User: A tryptophan sits on a helix among acidic residues in this site on a TRM11 family SAM-dependent methyltransferase from Vulcanisaeta. How does my antibody Fv meet it?

Target: MDSIATDPPYNRLSISDIDLDTFYRKLAEEAYRVLRSRGYIAFSHPTYVDSLDWFLNVGFELVANGLQYVHGSLTRIIYVFRKP

Starting Fv: VH: EVQLVESGGGLVQPGGSLRLSCAASGFTSNKLQMHWVRQAPGKGLEWVASIIPSKNYGYYADSVKGRFTISADTSKNTAYLQMNSLRAEDTAVYYCARPDGYGGGSNYAIFAYWGQGTLVTVSS VL: DIQMTQSPSSLSASVGDRVTITCRASQSDNDFLAWYQQKPGKAPKLLIYSADTLQSGVPSRFSGSRSGTDFTLTISSLQPEDFATYYCQQAYPADFSYTFGQGTKVEIK

In silico complex, binder last:
């Protein structure tokens, strides 16, 4: 698989009951398994979620990140990782 | 110059407890995994436990689950292995290891650096 | 749980010989196999990671390859300092589990 662009879970109902940290750990695991070498994954999530250390420690290389100011005080972080 | 130094090994009776330390110095990051690998006298290498320090996420070989606990203190760049309910088969030299630093896929060299080891002997 | 079967368990060779050590994984879903050298009384030293990538500072006479579930470490021309025990290891970080082979002792003939 050459690339993954994903729309991770976010709160439309009771998303605060979901363990988002566990979700991003599993996303890192499965993305790394299915991507071929030099494949990419890109996603965003609210800044209070910490996905970085899951992706780094399963072997991804951080290619790019950025902040996206959506509305009011809502801010998201965008990540692009590569399977080297 | 990077360095890993294990300490805390010694002689302990079966059923006893011991705590190992692995002090890291000279590395550019404390976010990467730290690992414990053991080698019984005259035997091969066996992975024991690993930790992702920033997540406090430890994971273990089946042979030690429930008896050993890995932890880290990032302010001291030190990983710990708490070993409880020790058995004769836990007798080994315990090495700590970690990946290379950051730099394009460096996490693939998972056990790039090793300490000199500390001996644990479990005997009556 | 991936099982790693390493062969041979020992071999005797002369300086200048080509040496081949094989490691068979019970599953073949990735290339993240590492090779280590260990001398008596010393910690292991990483030689190869990702099946075929040479670690920095390791001589080019060492190489790794894969064919299916069989991974091979080759020493193209054995040197006196290469007499040691060699281990393979499943090193896929996303599995959160690591398995070493039983080891191969390379002895001087």
């Amino acid at each position: 698989m050459d690339s993954i662009a994903t729309d991770p879970p976010y709160n439309r109902l009771s998303i605060s009951d979901i363990d988002l940290d566990t979700f991003y750990r599993k996303l890192a695991e499965e993305a790394y398994r299915v991507l071929r070498s030099r494949g990419y994954i890109a996603f965003s999530h609210p800044t209070y979620v910490d996905s970085l250390d899951w992706f780094l420690n399963v072997g991804f290389e951080l290619v790019a990140n950025g902040l996206q100011y959506v509305h009011g005080s809502l801010t998201r972080i965008i990540y692009v990782f590569r399977k080297p | 110059e990077v360095q890993l130094v294990e300490s805390g090994g010694g002689l302990v009776q079966p059923g006893g407890s011991l705590r190992l330390s692995c002090a890291a110095s000279g590395f550019t990051s404390n976010k990467l995994q730290m690992h414990w690998v053991r080698q019984a006298p005259g035997k091969g290498l066996e992975w024991v436990a690993s930790i992702i320090p920033s997540k406090n996420y430890g994971y273990y070989a089946d042979s030690v689950k429930g008896r050993f606990t890995i932890s880290a203190d990032t302010s001291k760049n030190t990983a710990y292995l708490q070993m409880n309910s020790l058995r004769a088969e836990d007798t080994a030299v315990y090495y700590c290891a970690r990946p290379d630093g950051y730099g394009g896929g460096s996490n693939y060299a998972i056990f790039a650096y090793w300490g000199q080891g500390t001996l644990v002997t479990v005997s009556s | 749980d991936i099982q790693m079967t390493q062969s041979p368990s020992s071999l005797s060779a002369s300086v200048g010989d080509r040496v081949t050590i094989t490691c068979r994984a019970s599953q073949s879903d990735n290339d993240f196999l590492a090779w280590y050298q260990q001398k008596p009384g010393k910690a292991p030293k990483l030689l190869i990671y990702s099946a075929d990538t040479l670690q920095s500072g390791v001589p080019s006479r060492f190489s790794g390859s894969r064919s299916g579930t069989d991974f091979t470490l080759t020493i193209s021309s054995l040197q006196p300092e290469d007499f040691a025990t060699y281990y393979c290891q499943q090193a896929y970080p996303a599995d959160f589990s690591y398995t070493f082979g039983q080891g191969t002792k390379v002895e001087i003939k």

Reply: The structures and outcomes here all come from computation, with no experiment behind them. Numbering is sequential along each chain; HC and LC mark the antibody's heavy and light chains, and unprefixed residues are the target's.

That tryptophan, W54, lies against HC I52, HC K55 and HC Y57 of CDR-H2. HC K55 also forms salt bridges with D21 and D50, while HC K31 pairs with D53. CDR-H3 and the light chain gather around Y32.

User: What does HC I52→W + HC K55→E + HC Y108→W do?

Reply: The variant is predicted to bind far worse, with no reliable placement on the target. Glutamate would face two aspartates that lysine attracted, and tryptophans may crowd the contacts with W54 and Y32.

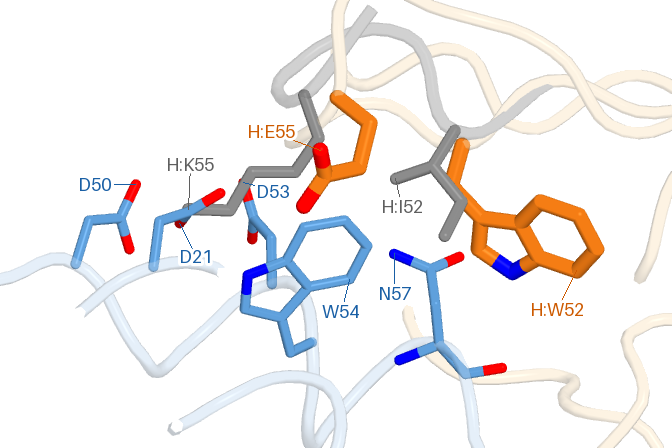
HC K55→E and HC I52→W overlaid on the earlier pose near D21, D50 and W54, with old side chains gray, new ones orange and target residues blue. Each close-up shows one of several predicted models, with close polar atoms joined by dashes; a bond that most other predictions lack is treated as absent in the text.

User: And HC Q33→A + HC G101→Y + LC F96→Q?

Reply: It is predicted to bind about as well, so the starting design stays the current lead. HC A33 keeps only a backbone hydrogen bond to N57, and HC Y101 gains contact with L56. LC Q96 trades packing against E29 and V58 for a hydrogen bond to E29. Gains and losses may cancel.

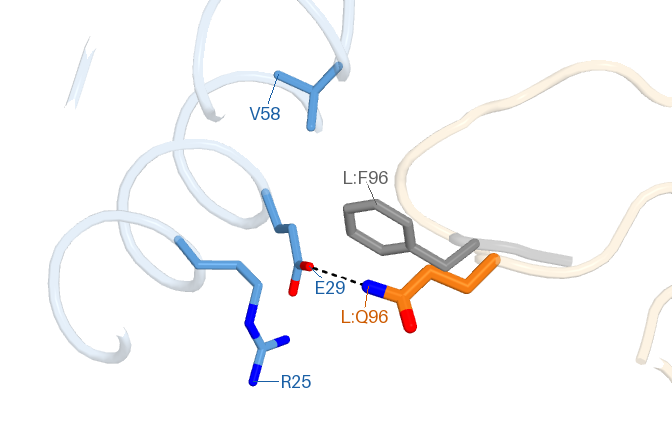
LC F96→Q beside R25, E29 and V58.

User: What about HC K31→R + HC K55→Y + LC Y92→W?

Reply: This is expected to be a much weaker binder, and its position is uncertain. Arginine could still pair with D53, but tyrosine cannot replace the salt bridges to D21 and D50. Tryptophan also lacks the hydroxyl available for bonding to Y32's backbone.

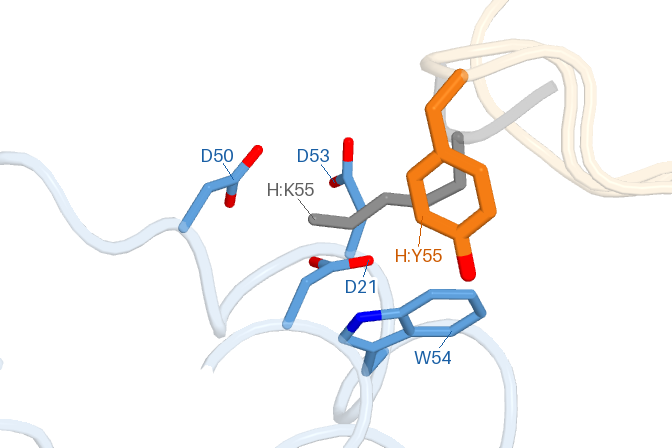
HC K55→Y on the earlier pose, near D21, D50 and W54.

User: HC K55→F + HC N107→Y + LC A94→M?

Reply: Predicted binding is far worse, without a dependable arrangement. Phenylalanine offers the aspartates no charge. The other substitutions add bulk where HC N107 bonded to L56's backbone and LC A94 nestled against Y32.

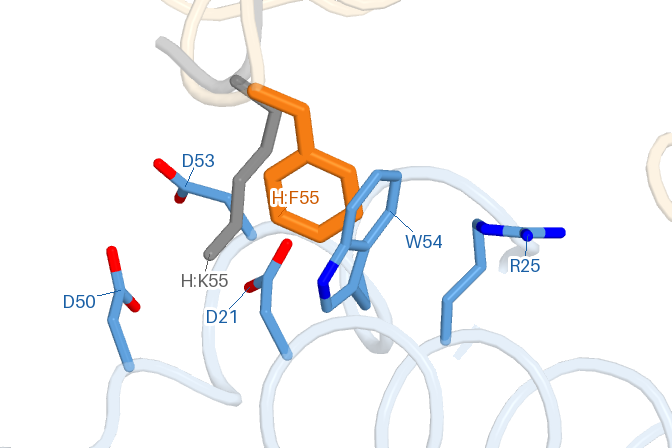
HC K55→F on the earlier pose, near D21, D50 and W54.

User: How does HC K31→E + HC K55→R + LC D29→N fare?

Reply: It is expected to be a far weaker binder, with no clear docking. HC E31 would repel D53, while LC D29 had no lasting contact to lose. Arginine preserves HC K55's charge, but this combination cannot show whether it fits.

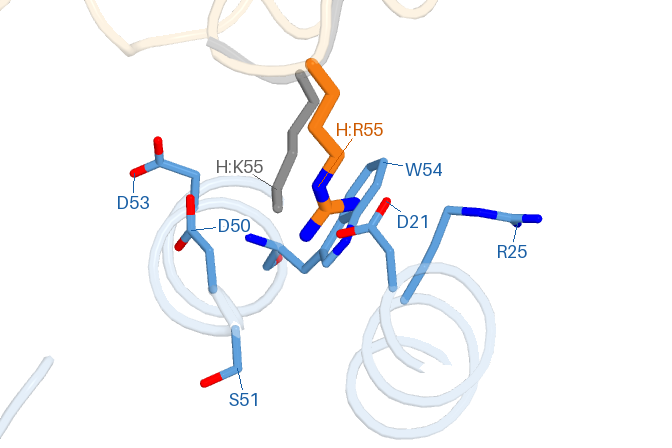
HC K55→R on the earlier pose, near D21, D50 and D53.

User: What happens with HC G101→I + HC Y108→R + HC A109→K?

Reply: The Fv is predicted to bind better and becomes the current lead, carrying all three forward. The substituted residues hardly explain it: HC I101 and HC K109 make no stable contact, and HC R108 only grazes P84, where tyrosine also engaged Y32 and G59.

Elsewhere, hydrogen bonds form from HC Y59 to E29, HC Y102 to D53 and HC N107 to Y32. Backbone bonds to N57 disappear, as does LC Y92's packing against Y32. The benefit may be indirect, through the shape of CDR-H3.

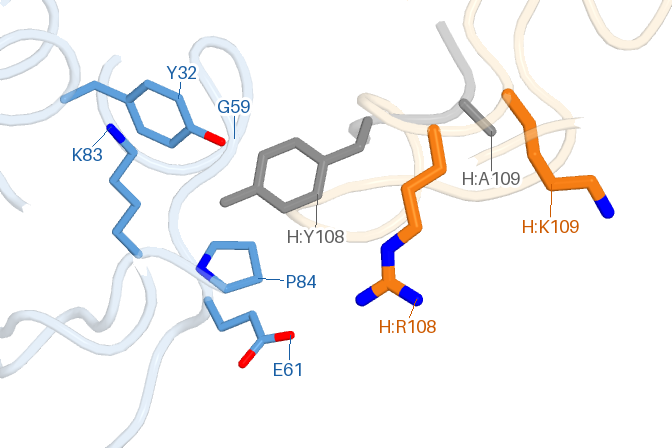
HC Y108→R and HC A109→K near Y32, E61 and P84.

User: From there, HC S54→T + HC Y57→V + LC F96→Y?

Reply: That is predicted to bind much worse than the current lead, leaving the complex unresolved. Threonine could retain serine's bond to D53, and LC F96 only brushed the target. Valine probably cannot span R25 and W54 as HC Y57 did.

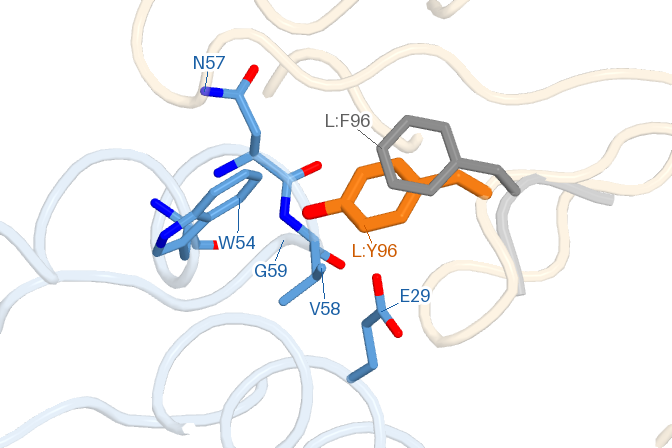
LC F96→Y on the earlier pose, near E29, N57 and V58.

User: And HC I52→N + HC K55→G + LC F32→L?

Reply: A weaker binder is expected, in a different pose. HC N52 leaves W54 and N57 to bond with D53 and touch L56. HC G55 loses the salt bridges, and LC L32 loses contact with Y32, so both ends of the interface seem to loosen.

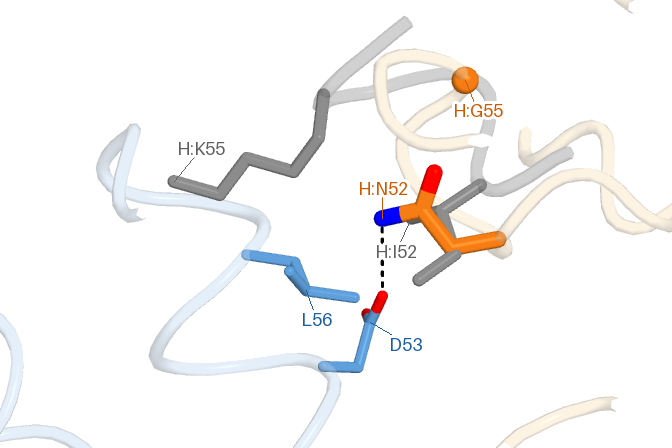
HC I52→N and HC K55→G near D53 and L56, with the old binder overlaid on the new pose.

User: What of HC Y102→D + HC R108→Y + LC S97→T?

Reply: It is predicted to bind far worse, and no convincing complex emerges. HC Y102 bonded to D53 and leaned on L56; aspartate would repel the former and cover little of the latter. The other positions made little or no contact.

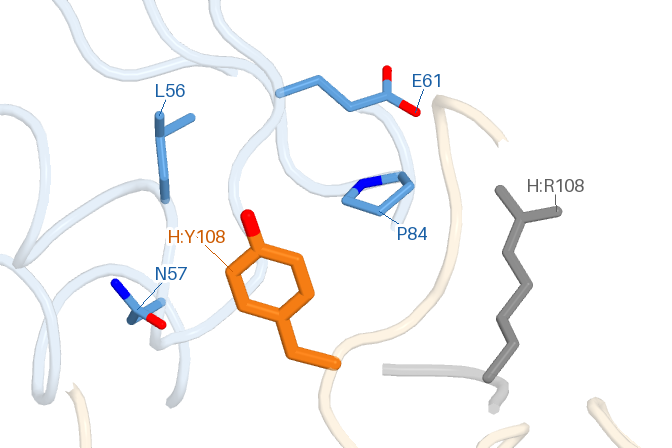
HC R108→Y on the earlier pose, near L56, E61 and P84.

User: HC K31→Y + HC Q33→V + HC R108→Y?

Reply: Expect a much weaker binder, with no trustworthy placement. HC K31's salt bridge to D53 and HC Q33's side-chain bonding to N57 would go. Tyrosine at HC 108 suited the starting pose, so it cannot simply be blamed.

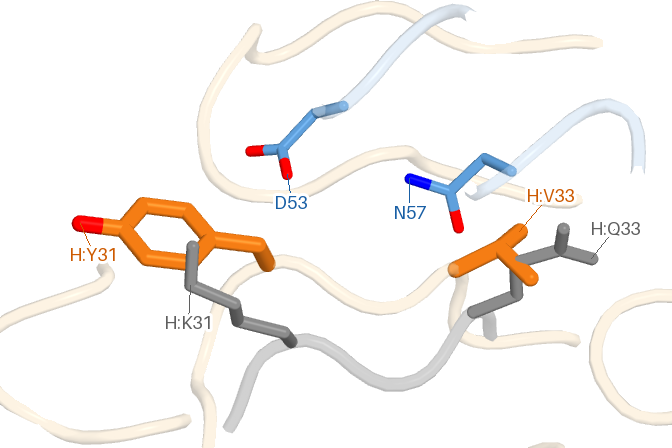
HC K31→Y and HC Q33→V beside D53 and N57.

User: How about HC Y59→D + HC Y102→R + LC D95→P?

Reply: The prediction is far worse binding, with the orientation in doubt. HC D59 puts a negative charge where tyrosine bonded to E29, and LC P95 removes the salt bridge to R33. HC R102 might suit D53 but sacrifices the ring against L56.

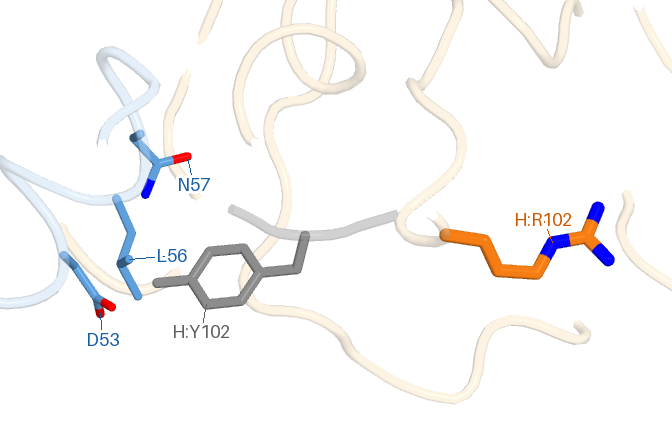
HC Y102→R on the earlier pose, near D53, L56 and N57.

User: And HC K55→Y + HC Y57→Q + HC R108→S?

Reply: This variant is expected to be a far weaker binder and finds no definite position. HC R108 had little contact to lose, but the others remove the charge facing D21 and D50 and the ring against R25 and W54, plausibly undoing CDR-H2's hold.

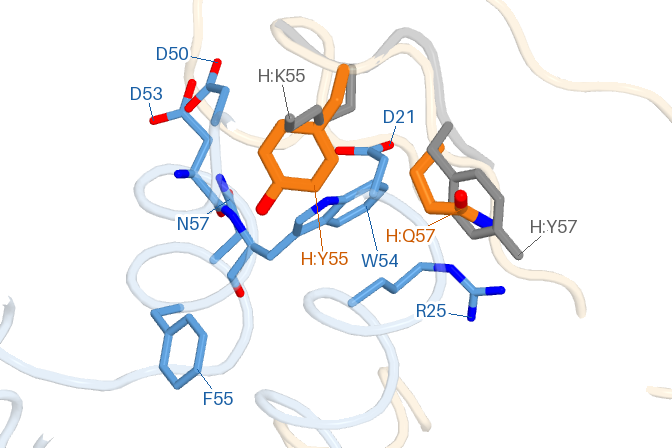
HC K55→Y and HC Y57→Q on the earlier pose, near D21, R25, D50 and W54.

User: What does HC I52→V + HC Y102→R + HC G104→R give?

Reply: It is predicted to bind much worse, again without a credible fit. Valine would cover less of W54, and HC Y102's ring leaves L56. HC G104 skimmed G59, F60 and E61, where arginine may lack room.

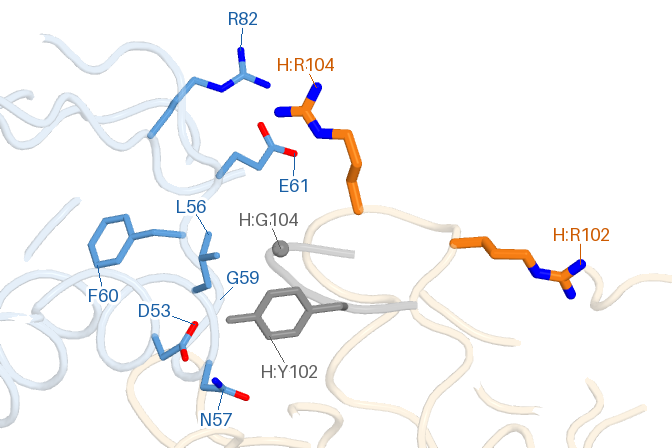
HC G104→R and HC Y102→R on the earlier pose, near D53, L56, G59 and E61.

User: What about HC Q33→A + HC N107→P + LC F96→Q?

Reply: This is expected to be a much stronger binder, and all three substitutions enter the current lead. HC A33 swaps glutamine's side-chain bonds for a backbone bond to N57. HC P107 gives up bonds to Y32 and V58, resting lightly by L56, G59 and F60. LC Q96 bonds to E29, where phenylalanine had only brushed N57 and V58.

The pose shifts: HC K31 regains its backbone bond to N57 and HC R108 bonds to Y32, while HC Y59 and HC Y102 lose contacts. Proline may stiffen CDR-H3 helpfully. The other two substitutions appeared in the neutral second round, but in a different background, so proline's share is unproven.

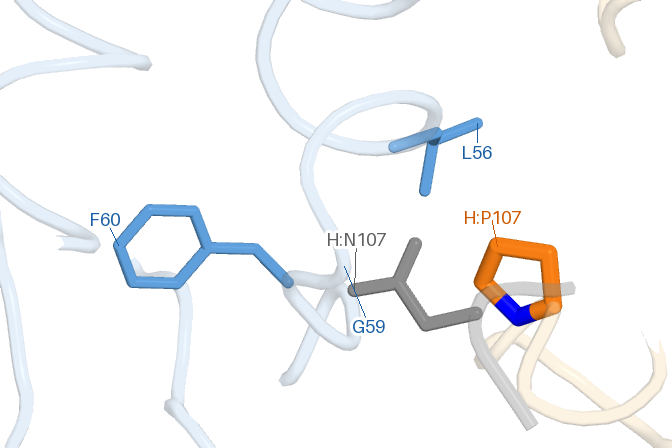
HC N107→P near L56, G59 and F60, with the old binder overlaid on the new pose.

User: From that design, HC S54→Q + HC Y57→S + HC R108→V?

Reply: Binding is predicted to be far worse, with no assured pose. Glutamine may be too long for serine's bond to D53, and HC S57 too short for R25 and W54. Valine's side chain cannot reproduce HC R108's bonds to Y32 and G59's backbone.

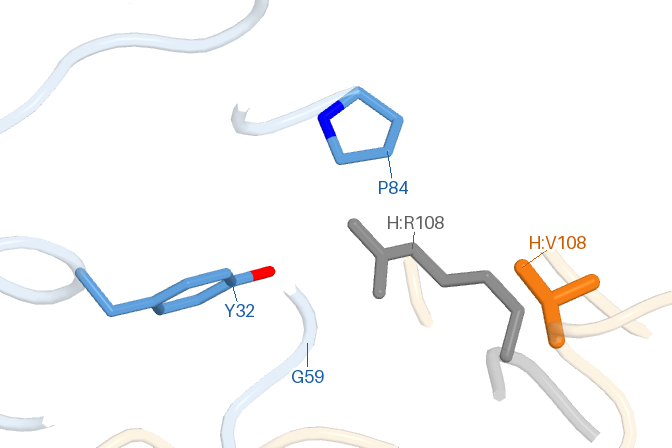
HC R108→V on the earlier pose, near Y32, G59 and P84.

User: And LC D31→L + LC F32→V + LC A94→S?

Reply: A far weaker binder is expected. LC L31 and LC V32 both lose hold of Y32. LC S94 touches only R33, whereas alanine fitted against E29, Y32 and V58. New contacts, including LC N30's bond to K83, apparently cannot offset these losses and those of the backbone bonds to N57 and HC R108's bond to Y32.

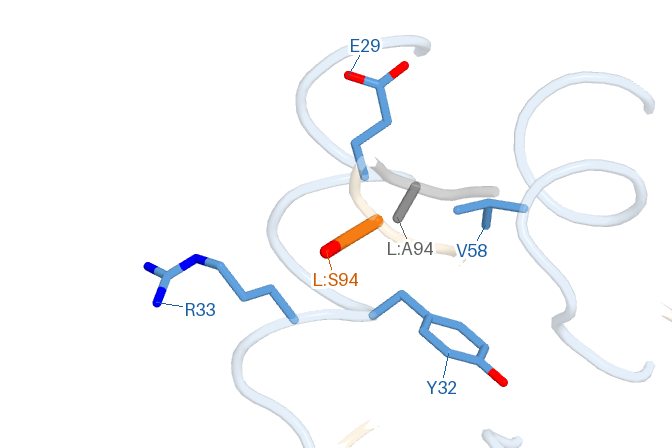
LC A94→S among E29, Y32, R33 and V58.

User: Which design comes out best, and what does this target want?

Reply: The round fourteen design is predicted to bind far better than the start, with moderate confidence in its interface. It carries HC Q33→A + HC G101→I + HC N107→P + HC Y108→R + HC A109→K + LC F96→Q.

Final Fv: VH: EVQLVESGGGLVQPGGSLRLSCAASGFTSNKLAMHWVRQAPGKGLEWVASIIPSKNYGYYADSVKGRFTISADTSKNTAYLQMNSLRAEDTAVYYCARPDIYGGGSPRKIFAYWGQGTLVTVSS VL: DIQMTQSPSSLSASVGDRVTITCRASQSDNDFLAWYQQKPGKAPKLLIYSADTLQSGVPSRFSGSRSGTDFTLTISSLQPEDFATYYCQQAYPADQSYTFGQGTKVEIK

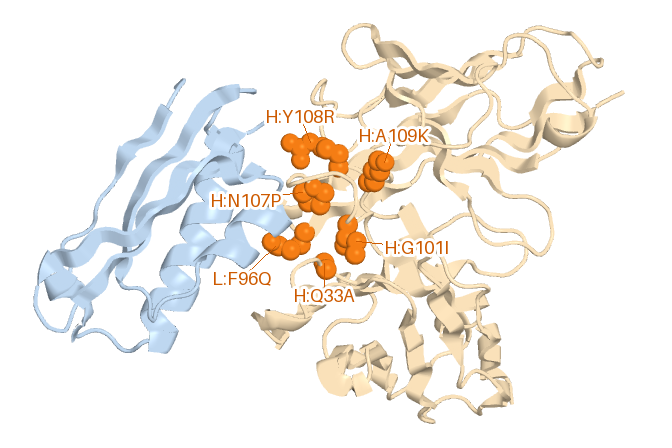
The final complex, target pale blue and binder pale orange, with side chains changed from the start as orange spheres.

Every round combines substitutions, so individual preferences are inferences. The predictions favor lysines at HC 55 and HC 31 facing D21, D50 and D53, with a small hydroxyl at HC 54. Around W54, they favor isoleucine at HC 52 and tyrosine at HC 57. Alanine at HC 33 leaves backbone bonding to N57 available, alongside proline at HC 107.

Around Y32, they favor hydrogen bonds from HC R108 and LC D31, the ring of LC F32 and compact LC A94. LC Q96 supplies a polar partner for E29, and LC D95 a negative charge for R33.

They disfavor combinations that put acids against the target's carboxylates, replace HC K55, shrink HC Y57 or strip the contacts around Y32.